# Editing a nanobody against a metal-binding protein from Alphaproteobacteria

Target metal-binding protein: MTAPPITLHVCLGCRAAGDDDADRAGSRLHAALADRLAGRSDIRLSGVDCLSVCKRPVTVALAAPDKWTYVAADAADPDEVAAAAALYASSDDGRVPWRDRPPLLKSGLVACIPPQPETRR

Starting nanobody, numbered sequentially along the chain: QVQLQESGGGLVQPGGSLRLSCAASGSSLSIYSEGWYRQDPGKGRELVALIYSNGGTKYAGSVKGRFTISRDNAKNTVYLEMSSLKPEDTAVYYCNALIRESRYDYELFWGQGTQVTVSS

A model of the two together, with the target as the first chain:
């Protein structure tokens, strides 16, 4: 059984100081990640309208079945975000050892949420 | 199922012009943005131009003033008009689209790419 891809959510609506409606920090980060993550089948790049951490743009989330969910803010560097996603994808339960965490998953971290159990019948 | 198909690539001399097209297939598409990216062999893929659903556009500095992105909503097609082409514009050009696939998020779709070669 192949593992499902992890999802990287990017807040498309996140604004930096001076942004207008057409050109937002979140949309810029998403566009930059599109090239960094092109060709990867283990990371799905998602855009969402809002992740509700507007005061610390840009907000991202890493999620997958049976893995911890990370919500992080102050994401600015697409290379750092892509590296964080790759580390998350390679982790069985989504946890990244503290020593290996980039600043996004240290000072940028907003929350870690335990995995939801699989639906049972 | 969304599919993107690029066309319009080819060989052109420096200073020449090309028009790339990217046609989106699928029913009831809700598009956040569409873009053109390009990639040289052995290099990363770089953003060339974006167009948002509200009509806003963004260009890479290296192509600003020479390239124009536009969208024909009736045809579900986005265009890249390229003029004053230079040898450094040689690349495989990919279109993409950020399309709502659920009530909560947008998903990114890529085309297969079309080769643009600028040489004498």

Every structure and outcome here comes from computation, so the verdicts reflect predictions rather than measured affinities.

## L98K and Y106R

Changing L to K at position 98 and Y to R at position 106 is expected to hurt badly. In the starting design, our baseline, both CDR3 residues rest against target L12. Binder L98 also touches target H30, while Y106 meets G47 and forms a backbone hydrogen bond with it. The mutant has no reliable pose, perhaps because this greasy patch tolerates charge poorly.

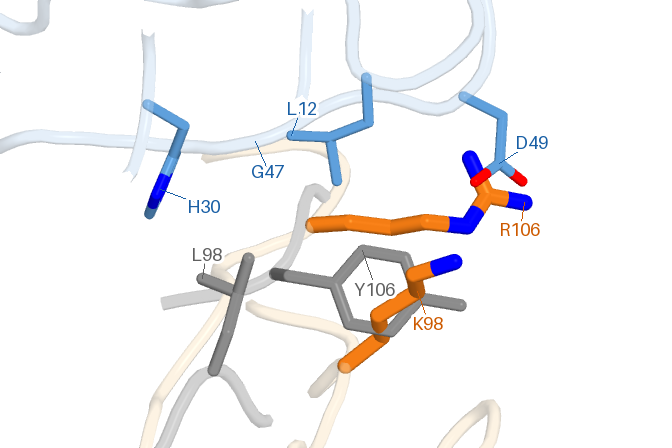
L98K and Y106R near target L12, H30, G47 and D49, with old side chains gray, new ones orange and target residues blue. Each close-up shows one of several predicted models, with close polar atoms joined by dashes; only those that persist from model to model count as bonds in the text.

## N96L and L108M

With N to L at position 96 and L to M at position 108, predicted affinity falls sharply. In the baseline's CDR3, N96 only grazes target A34, while L108 sits against H30 and A34. The mutant cannot be placed confidently, and neither edit can be blamed separately.

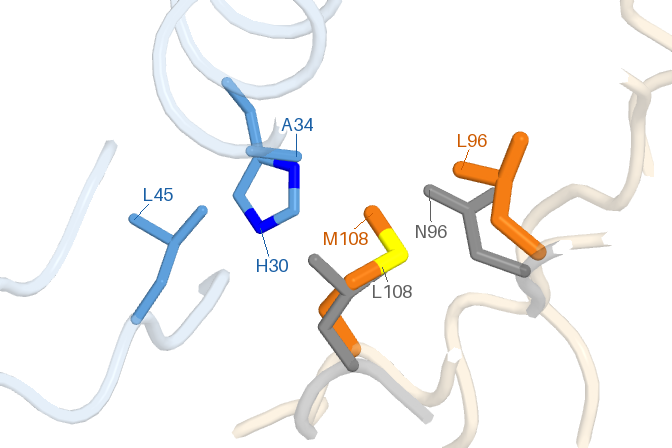
N96L and L108M beside target H30, A34 and L45.

## N96K

On its own, N to K at position 96 comes out far behind in the prediction. Again no dependable pose emerges. Losing a faint contact with target A34 hardly explains that, though the site may lack room for a longer, charged side chain.

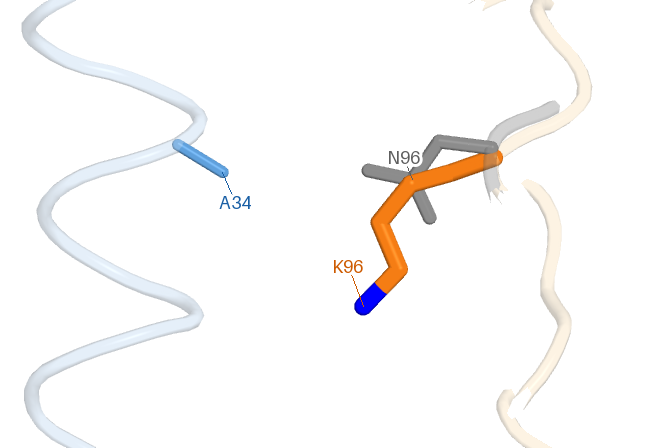
N96K next to target A34.

## Y52F and K58R

Two CDR2 edits, Y to F at position 52 and K to R at position 58, are predicted to improve binding. F52 keeps tyrosine's contacts with target A22 and S27 and adds D23. R58 preserves the salt bridge to target D23 and now packs against it too, despite lying near the like-charged R28. Elsewhere, binder Y32 and R103 gain hydrogen bonds to the backbones of target A22 and D49, respectively. The edits share the credit, and this mutant becomes the baseline.

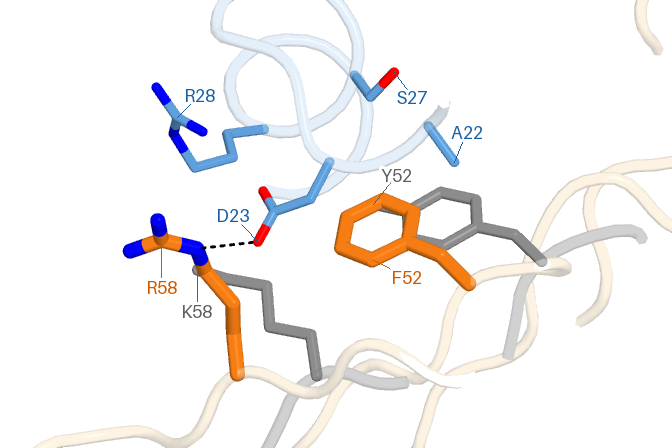
Y52F and K58R among target A22, D23, S27 and R28.

## N54K

Predicted affinity holds about steady after N to K at position 54. This CDR2 asparagine hydrogen-bonds to target D20 and lies against A22, whereas lysine merely brushes A22. Binder Y32 also loses its bond to target A22. These contacts seem dispensable here, but the baseline keeps N54.

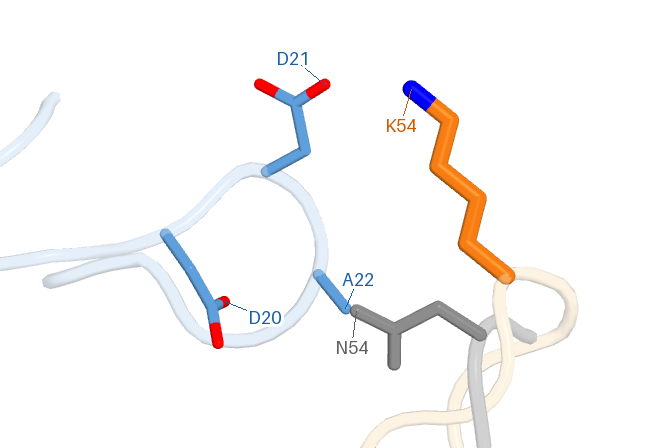
N54K near target D20, D21 and A22.

## R58D

Swapping R to D at position 58 is expected to hurt severely. Arginine's salt bridge to target D23 probably matters more than its closeness to R28. Aspartate would face D23 with the same charge, and the mutant finds no convincing pose.

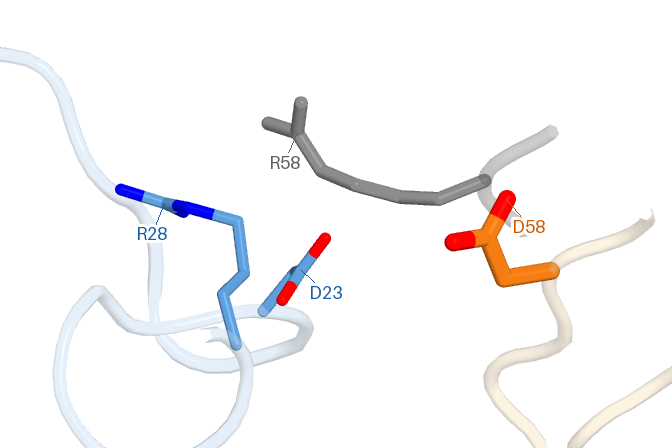
R58D with target D23 and R28.

## Y32P

The edit Y to P at position 32 is predicted to impair binding greatly. This CDR1 tyrosine contacts target L12 and S27 and hydrogen-bonds to S27 and the A22 backbone. Proline lacks both its reach and its hydroxyl, and may distort the loop. The mutant's placement is uncertain.

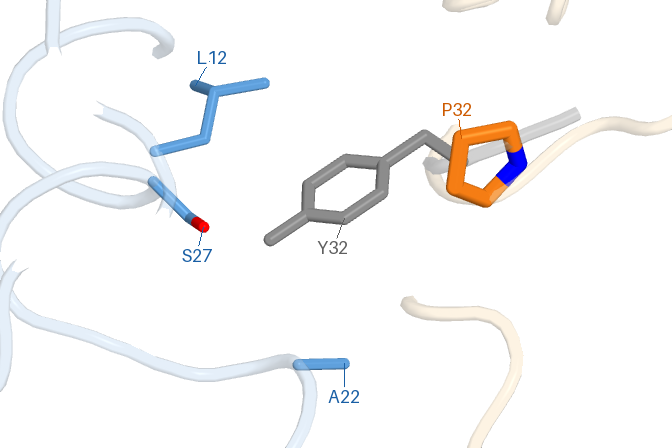
Y32P, laid onto the earlier design's pose, near target L12, A22 and S27.

## D105I

Going from D to I at position 105 comes out ahead in the prediction. The CDR3 aspartate forms a salt bridge with target R44 and a hydrogen bond with S46. Isoleucine instead nestles against V48, a nonpolar partner on a target strand.

Binder E107 takes over the bridge to R44, and Y104 replaces R103 in bonding to the target's D49 backbone. Binder Y32 loses its hydrogen bond to target S27, and F52 its contact there. The gain plausibly comes from adding hydrophobic packing while R44 stays paired. I105 joins the baseline.

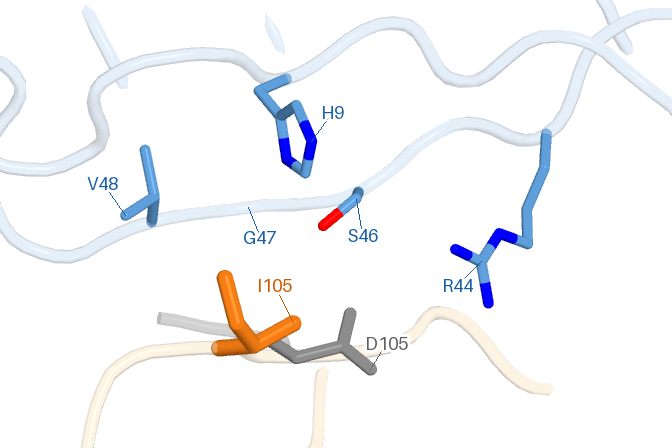
D105I alongside target H9, R44, S46, G47 and V48.

## S33Y

Predicted affinity rises with S to Y at position 33. The CDR1 serine has no consistent partner, while tyrosine reaches the target helix, lying against H30 and A31 and hydrogen-bonding to H30. It appears to fill unused space. Binder Y32 gains a bond to the target's L12 backbone, and the backbone of binder L47 bonds to target D35, although Y104 loses its link to D49. This mutant is the new baseline.

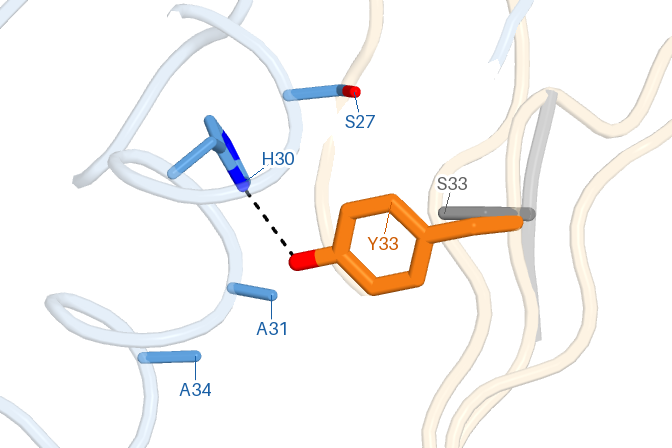
S33Y with target S27, H30, A31 and A34.

## L50F

Changing L to F at position 50 leaves the mutant far behind in the prediction. Both side chains touch target A31 from CDR2, so that contact does not explain the drop. Nearby, binder Y32 lets go of target A22 and N54 loses its bond to D20, while Y32 and F52 gain contacts with target S27. The bulkier ring may nudge these loops out of position.

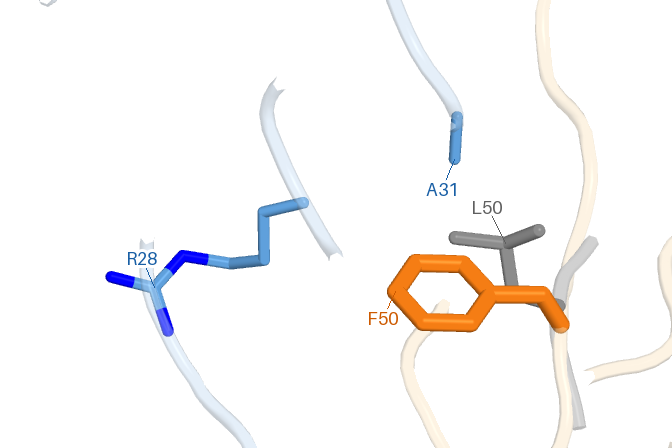
L50F beside target R28 and A31.

## Y33F and L108M

Together, Y to F at position 33 and L to M at position 108 are expected to hurt. F33 still covers target H30 and A31 and adds S27, but cannot hydrogen-bond to H30. M108 keeps leucine's partners, H30 and A34, and binder Y104 regains its bond to target D49. The missing hydroxyl is a plausible cause, though methionine could contribute.

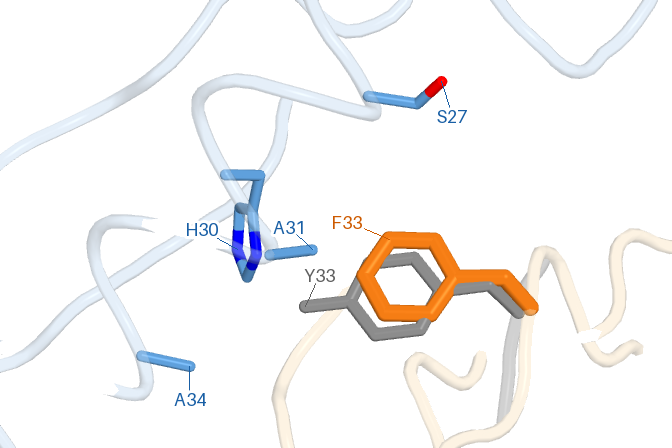
Y33F near target S27, H30, A31 and A34.

## Y33Q and L108V

Predicted affinity drops with Y to Q at position 33 and L to V at position 108. Glutamine bonds to the target's S27 backbone but gives up H30 and A31, and the shorter valine loses A34 and scarcely reaches H30. Binder Y32 trades its bonds to target L12 and A22 for one to S27, while Y106 picks up D49. The new polar contacts apparently cannot make up for thinner packing on the helix.

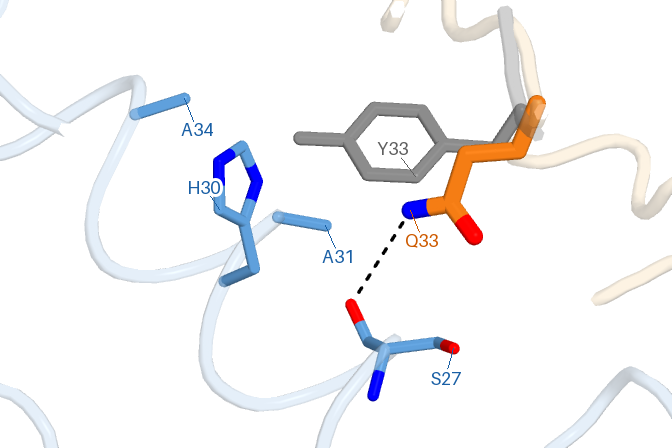
Y33Q near target S27, H30, A31 and A34.

## R58H

The edit R to H at position 58 is predicted to impair binding. Shorter and mostly uncharged, histidine makes no lasting contact with the target, so the D23 salt bridge disappears. Binder Y32 also slips off target A22. The position seems to need both reach and positive charge.

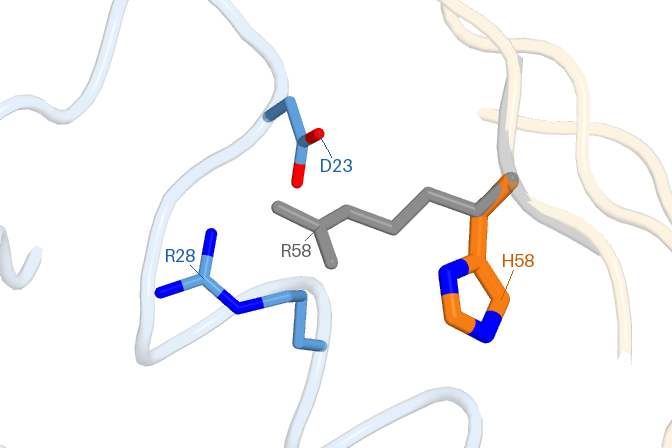
R58H opposite target D23 and R28.

## E107G

With E to G at position 107, the mutant comes out roughly level in the prediction. Glycine gives up CDR3's salt bridge to target R44 and adds nothing in return. That bridge evidently contributes little, suggesting that I105's advantage owes more to packing than to keeping R44 paired. E107 stays in the baseline.

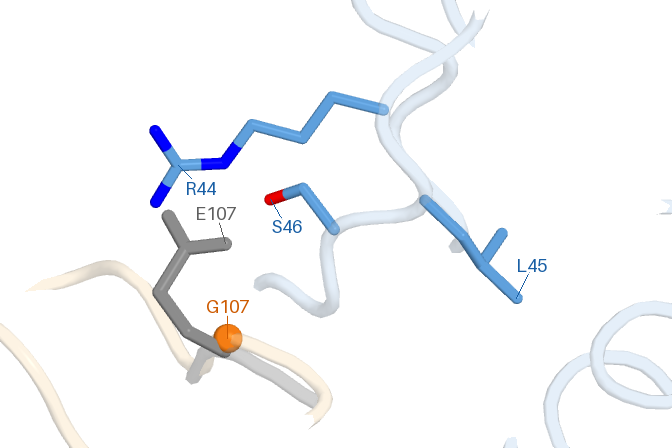
E107G near target R44, L45 and S46.

## N54H and I105K

Combining N to H at position 54 with I to K at position 105 sends predicted affinity steeply down. H54 keeps target A22 but loses the D20 hydrogen bond, and K105 abandons V48 without finding another partner. Binder Y32 loses its hold on target A22, though it and F52 make new contacts with S27. Since the D20 bond was expendable earlier, K105 is the likelier cause, but this mutant does not isolate it.

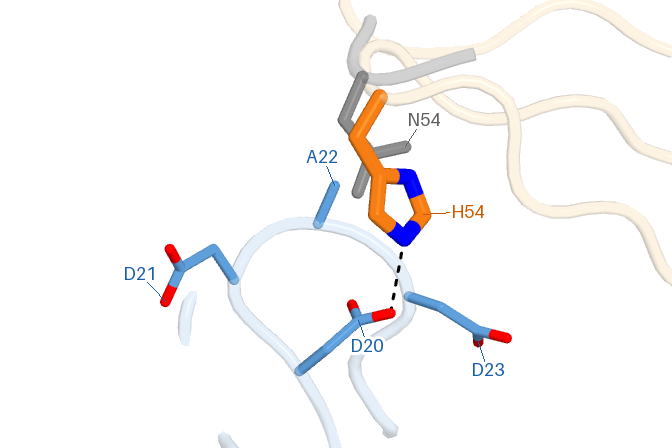
N54H beside target D20, D21, A22 and D23.

## L50W and R58Y

The pair L to W at position 50 and R to Y at position 58 is expected to hurt substantially. Tryptophan contacts target S27 instead of A31, while tyrosine only skims D23 and offers no salt bridge. Binder Y32 comes away from target A22 and stops packing against S27, despite gains for F52 at S27 and Y106 at D49. Both edits echo earlier setbacks: added bulk at 50 and lost charge at 58.

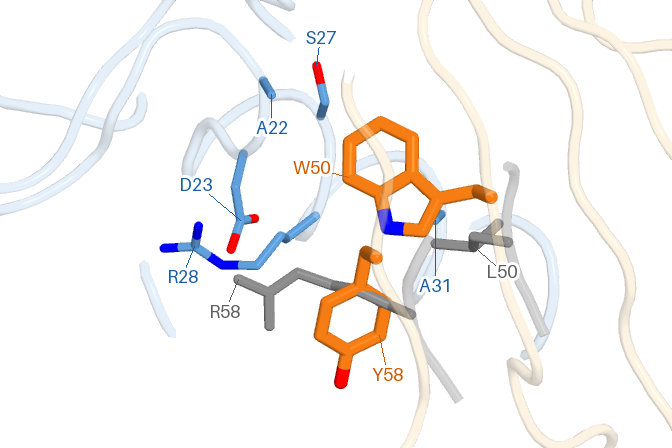
L50W and R58Y among target A22, D23, S27, R28 and A31.

## What this target wants

The best design carries Y33, F52, R58 and I105. It comes out far ahead of the start in the prediction, with a confidently modelled interface.

Final sequence: QVQLQESGGGLVQPGGSLRLSCAASGSSLSIYYEGWYRQDPGKGRELVALIFSNGGTRYAGSVKGRFTISRDNAKNTVYLEMSSLKPEDTAVYYCNALIRESRYIYELFWGQGTQVTVSS

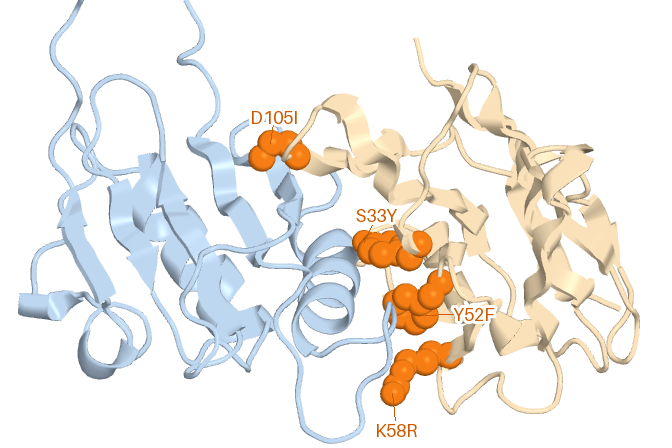
The final complex, with the target pale blue, the binder pale orange and side chains that differ from the start as orange spheres.

The predictions favor broad coverage of the target helix around H30, A31 and A34. Binder position 33 suits an aromatic ring with a hydroxyl, supported by leucines at 50, 98 and 108. Framework Y37, R45 and W110 extend that surface across target A34, D35 and A38, although none was varied.

Around target L12, the modelled interface relies on binder Y32, L98 and Y106, with a hydrophobic side chain favored at 105 to meet V48. The target's D23 loop suits a long, positive residue at binder position 58, accompanied by an aromatic at 52. Binder R100 pairs with target D49 but is untested, while the polar contacts of N54 and E107 appear optional.

The predictions argue against proline at 32, large rings at 50, lysine at 96, and acidic or neutral replacements at 58. Charges at 98, 105 and 106 also look risky, though the evidence comes mostly from paired edits.